# A nanobody against the aromatic face of CspA

A lone tryptophan, set among phenylalanines on a β-sheet bordered by lysines, marks this site on the cold shock protein CspA of Rhizobium meliloti. All structures and binding outcomes described here were predicted computationally, and none was measured.

Target sequence: MNSGTVKWFNSTKGFGFIQPDDGATDVFVHASAVERAGMRSLVEGQKVTYDIVRDTKSGKSSADNLRAA

Starting nanobody sequence: QVQLVESGGGLVQAGGSLRLSCAASGFTVSTADMGWYRQAPGKQRELVAAIIILDYTYYGDSVKGRFTISRGNAKNTVYLQMNSLSVEDTAVYYCARYKDSRAILLENYKNVYWGQGTQVTVSS

Modelled complex:
Amino acid sequence: MNSGTVKWFNSTKGFGFIQPDDGATDVFVHASAVERAGMRSLVEGQKVTYDIVRDTKSGKSSADNLRAA
Amino acid sequence: QVQLVESGGGLVQAGGSLRLSCAASGFTVSTADMGWYRQAPGKQRELVAAIIILDYTYYGDSVKGRFTISRGNAKNTVYLQMNSLSVEDTAVYYCARYKDSRAILLENYKNVYWGQGTQVTVSS
Repeated sequence: MNSGTVKWFNSTKGFGFIQPDDGATDVFVHASAVERAGMRSLVEGQKVTYDIVRDTKSGKSSADNLRAA
Repeated sequence: QVQLVESGGGLVQAGGSLRLSCAASGFTVSTADMGWYRQAPGKQRELVAAIIILDYTYYGDSVKGRFTISRGNAKNTVYLQMNSLSVEDTAVYYCARYKDSRAILLENYKNVYWGQGTQVTVSS
């Protein structure tokens, strides 16, 4: 389980980035993951927990299973 | 020192295809956030495609489904495959390396390393 702070999210572009608490490289988050979490959007500075999940069809990875921290 | 050298531009007929290359030095492409931008005369530089850590890709609306960004890690190069080209795709195409993920918002060009650009001209 990972924790971090939303660096930015842009609903028009449909994605954003989370800055991990441990100082690791920023993690991509797609709008679909935000919707799956039951959230309307993410805002800069918002604290979240998440998993890094790989889409088996495309092989791409992103933040998923978002929760408010 | 970070350097980005674009190649593969040129003149192409509408409906045609072209592949651009961006040879990188001073950093490793496989672990970098990279992008392609374009600028037509009298217009602002606009995002064409980005390839982000964990290999997520993002495209501008006008090129989605026609253009593909990819990494050639063995050659430390980023590619842009452009299919179904039209006159509106005529522009100078720039390779970009993001210094920070916020630069992807196109609001802070100062946090981007730029190449010199390669001209793409689509004739009708």

Residues are numbered sequentially along each chain, without an antibody scheme. Initially, the binder's CDR2 lay against target F28, H30 and K13, while CDR3 covered W8, F15 and F17 and made polar contacts with K7, D26 and E44.

## CDR3 beside the tryptophan

The first step, R102→Y in CDR3, left the prediction essentially unchanged and was not retained. Arginine had rested on target W8, hydrogen-bonded to the K7 backbone and formed a salt bridge with E44. Tyrosine simply lay against K7 and W8. Binder D100 also lost its salt bridge to K7, but new contacts, including a bridge from binder E107 to target K13, may have compensated.

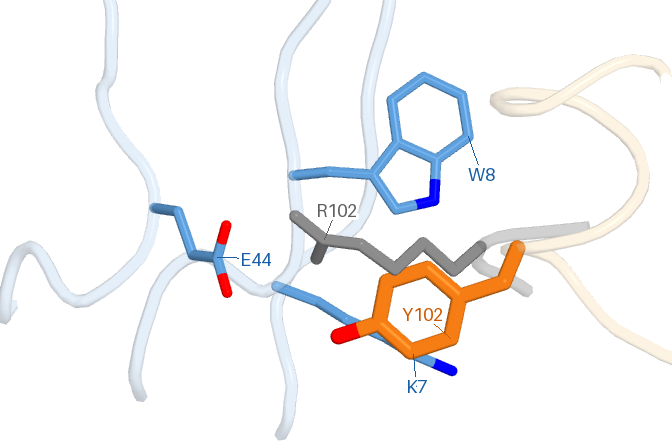
R102→Y beside target K7, W8 and E44, with the old side chain gray, the new one orange and target residues blue. Only one of the repeated predictions is pictured each time, with dashes for its possible hydrogen bonds; the text follows the consensus of the predictions, so the two can differ.

R102→K likewise came out level, and the starting design remained the current lead. Lysine preserved the charge that had paired with target E44, but its modelled placement was too uncertain to show which contacts survived.

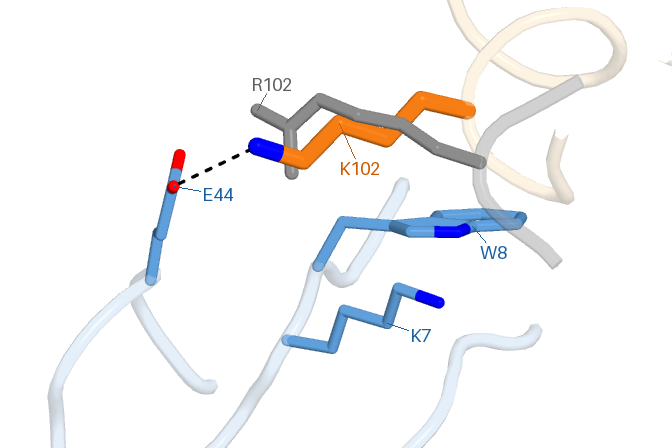
R102→K near target K7, W8 and E44.

The neighbouring substitution S101→L came out slightly ahead in the prediction and was carried forward. Serine had hydrogen-bonded to target K7, D26 and W8 and touched F17, whereas leucine lay against the rings of W8, F15 and F17. Covering this nonpolar surface apparently just outweighed the loss of those bonds and of the salt bridges to target K7 and E44.

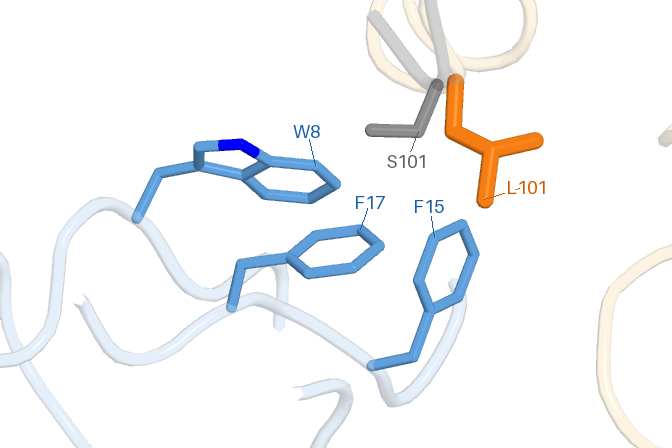
S101→L with target W8, F15 and F17, the earlier binder superimposed on the new pose.

## CDR2 near F28 and K60

In CDR2, L54→G was predicted to be damaging and was set aside. In the current lead, this leucine touched target F28 and K60. The variant could not be placed reliably, but glycine would remove that side-chain packing and might also loosen the loop.

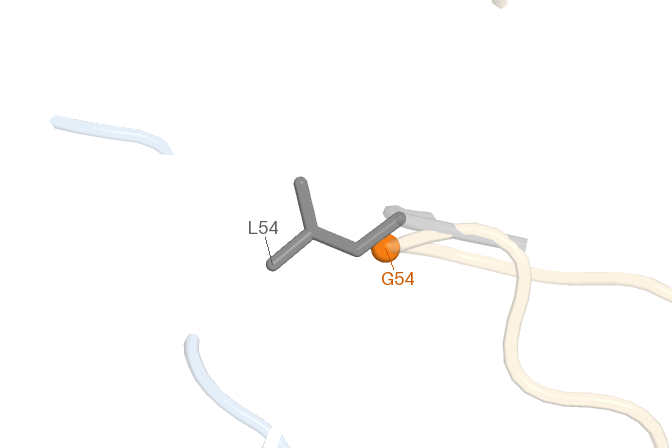
L54→G, with the earlier binder superimposed on the new pose.

I53→V was predicted to be tolerated, without advantage, so isoleucine stayed. The smaller valine still reached target F28 and K60. Contacts gained elsewhere, including a salt bridge from D33 in the binder's CDR1 to target K60, brought no evident benefit.

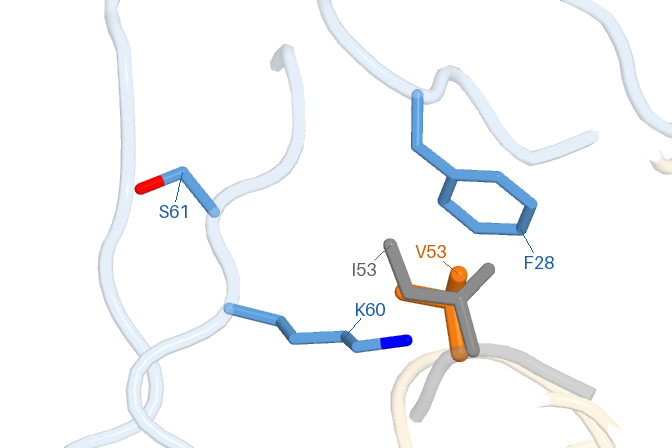
I53→V beside target F28, K60 and S61.

## Both loops across the aromatic face

R102→Y, now alongside binder L101, fell slightly behind in the prediction and was not adopted. Arginine had rested on target W8, but the tyrosine variant had no dependable geometry, leaving the small decline unexplained.

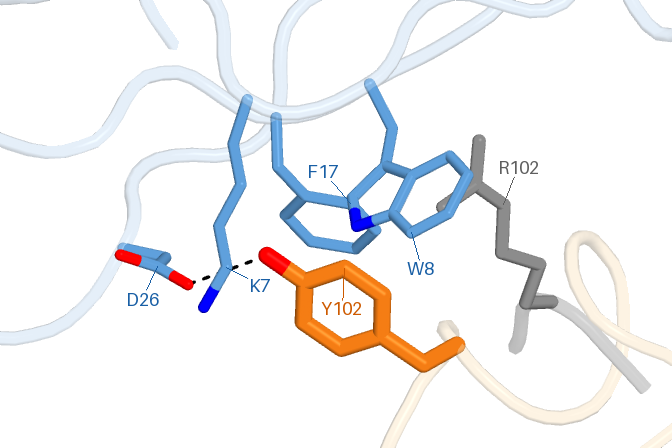
R102→Y among target K7, W8, F17 and D26.

The next step combined I53→L, R102→Y and I104→L, came out ahead in the prediction and became the current lead. Binder L53 retained the contacts with target F28 and K60. Y102 kept W8, reached F17 and hydrogen-bonded to D26, a setting suited to an aromatic ring with a polar tip. L104 added target K13 to the existing F15 contact. Elsewhere, binder D33 paired with target K60 and binder Y56 bonded to S32, while binder Y58 gave up F15 and a bond to the K13 backbone and gained T12. This step alone could not apportion the benefit, though it suggested that the fit of tyrosine depended on its neighbours.

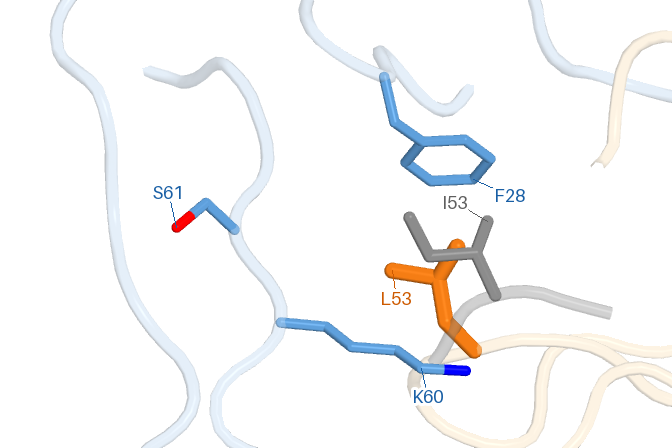
I53→L beside target F28, K60 and S61.

The reversion L101→S was predicted to be severely damaging and was discarded. Leucine had been touching target F15, F17 and F28, a cluster that a small polar serine would cover poorly. No trustworthy pose emerged, but the size of the loss suggested that the interface had grown more dependent on this leucine.

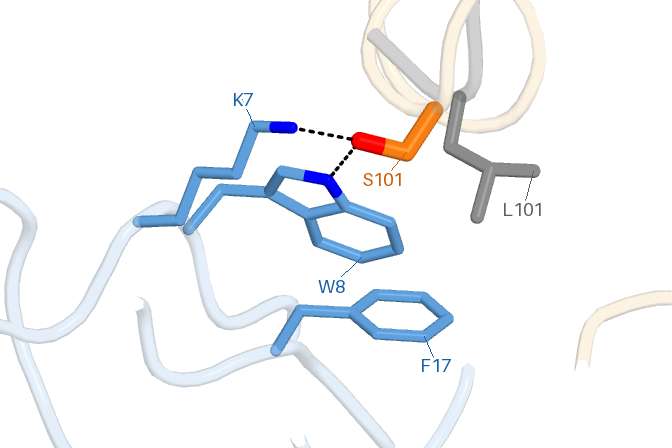
L101→S with target K7, W8 and F17, the earlier binder superimposed on the new pose.

Together, L54→G, Y102→R and L105→I came out far behind the current lead in the prediction. Binder L54 had touched target D55, Y102 had engaged W8, F17 and D26, and L105 had spanned W8, N10, F15 and F17. The new arrangement was uncertain. Glycine had already been unfavourable alone, but any of the substitutions could have contributed.

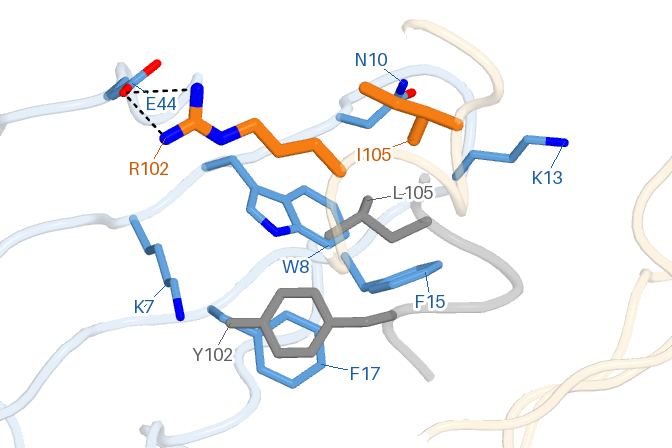
L105→I and Y102→R amid target residues including W8, N10, F15 and F17.

Combining I52→Y, L104→D and L106→F was also predicted to be highly damaging, and the current lead stood. Binder I52 had met target F15 and F28, L104 had met K13 and F15, and L106 had rested on W8. Larger rings may have crowded the interface, or aspartate may have been costly to bury beside F15, but without a credible pose these remained conjectures.

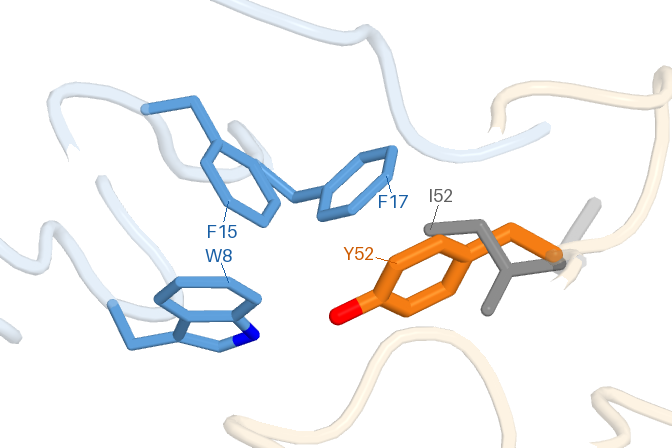
I52→Y with target W8, F15 and F17, the earlier binder superimposed on the new pose.

On its own, Y102→V fell far behind in the prediction and was rejected. Although the variant's placement was unresolved, a short valine with no hydroxyl probably could not reproduce tyrosine's reach across target W8 and F17 to D26.

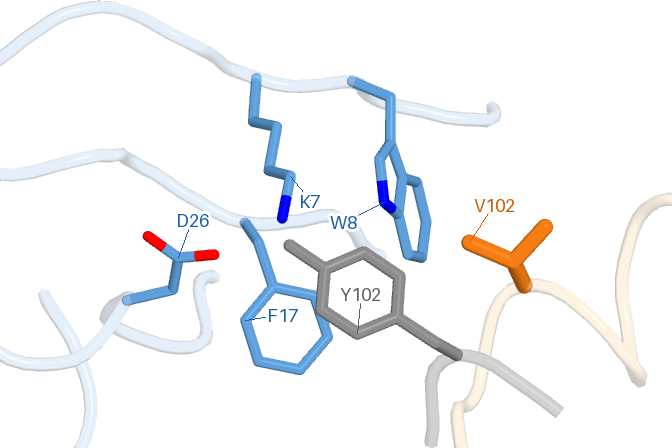
Y102→V near target K7, W8, F17 and D26.

## The rim around K60 and K13

Reversing an earlier substitution, L53→I came out behind in the prediction, so leucine was kept. Both isomers touched target F28 and K60, and those contacts did not explain the difference. Branching nearer the backbone may have shifted the fit: binder Y58 traded target T12 for F15 and hydrogen bonds to K13 and H30, while binder L105 lost N10.

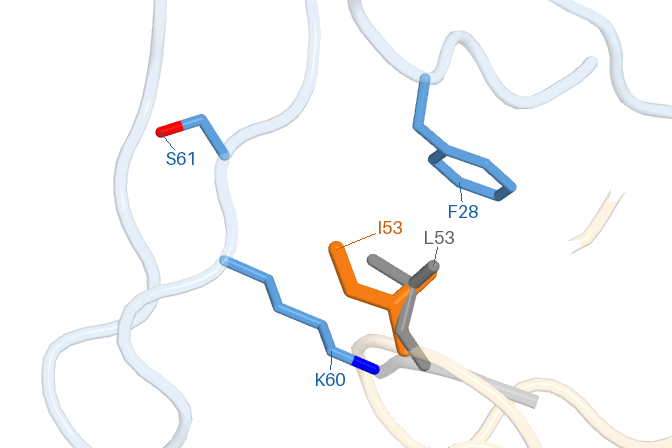
L53→I beside target F28, K60 and S61.

A step joining D33→E, L53→T and L105→F was predicted to be very damaging and was not carried forward. Glutamate preserved the salt bridge to target K60, but threonine lost K60 and held only F28, while phenylalanine kept W8 and N10 without F15 or F17. Binder Y102 also left F17, gaining hydrogen bonds to K7 and W8, and binder L106 left W8. Poorer coverage of the target's rings plausibly explained the loss, though no single substitution could be blamed.

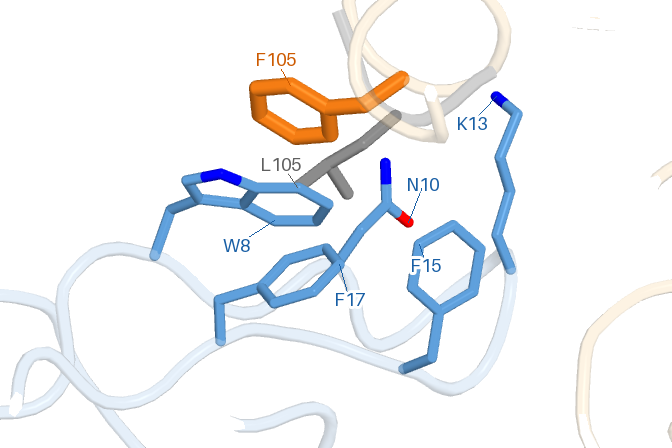
L105→F among target W8, N10, K13, F15 and F17.

E107→D in CDR3 was predicted to be advantageous and was retained. Both acids formed a salt bridge with K13 in a target loop, and binder L101 lost its contact with F15. The shorter aspartate may have held the charge pair with less flexibility, but the contacts alone did not account for the gain.

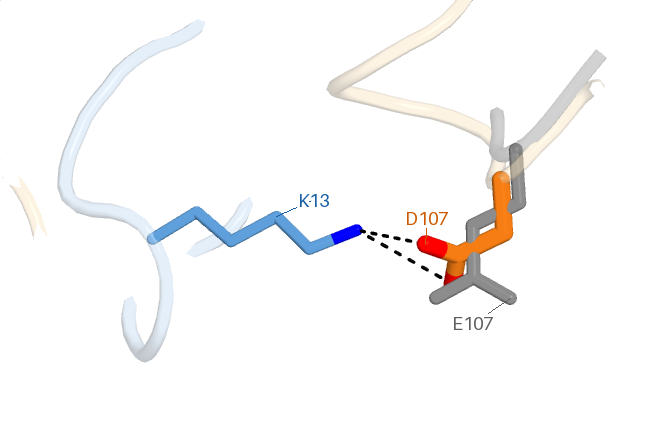
E107→D beside target K13.

## The assembled interface

The best design carried I53→L, S101→L, R102→Y, I104→L and E107→D. It came out far ahead of the start in the prediction, with an interface modelled at moderate confidence.

Final sequence: QVQLVESGGGLVQAGGSLRLSCAASGFTVSTADMGWYRQAPGKQRELVAAIILLDYTYYGDSVKGRFTISRGNAKNTVYLQMNSLSVEDTAVYYCARYKDLYALLLDNYKNVYWGQGTQVTVSS

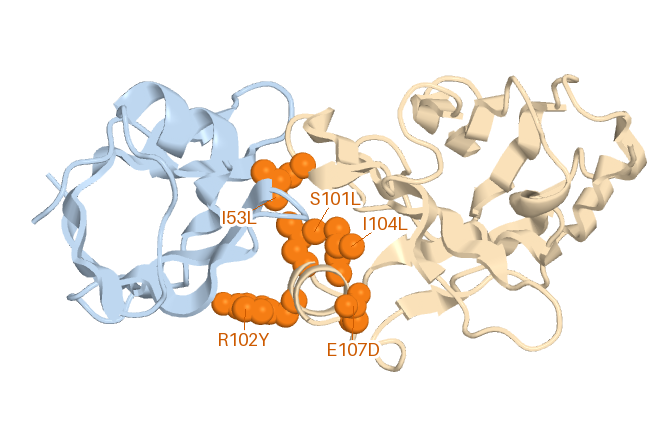
The final complex, with the target pale blue, the binder pale orange and side chains differing from the start as orange spheres.

The predictions favoured aliphatic side chains over the target's aromatic face. In CDR3, binder L101 covered target F17 and F28, while L104, L105 and L106 together covered W8, F15 and F17. In CDR2, binder I52 and L53 met F28, with leucine preferred to isoleucine at 53 in the later design, and L54 touched D55. Polar groups suited the edges: binder Y56 bonded to target S32, aspartate at 107 paired with K13, and tyrosine at 102 reached D26 once leucines occupied 53, 101 and 104.

The predictions disfavoured glycine at binder position 54, serine at 101 and valine at 102. Aromatic rings at 52, 105 and 106, threonine at 53 and aspartate at 104 also warranted caution, although each was tested only in combination.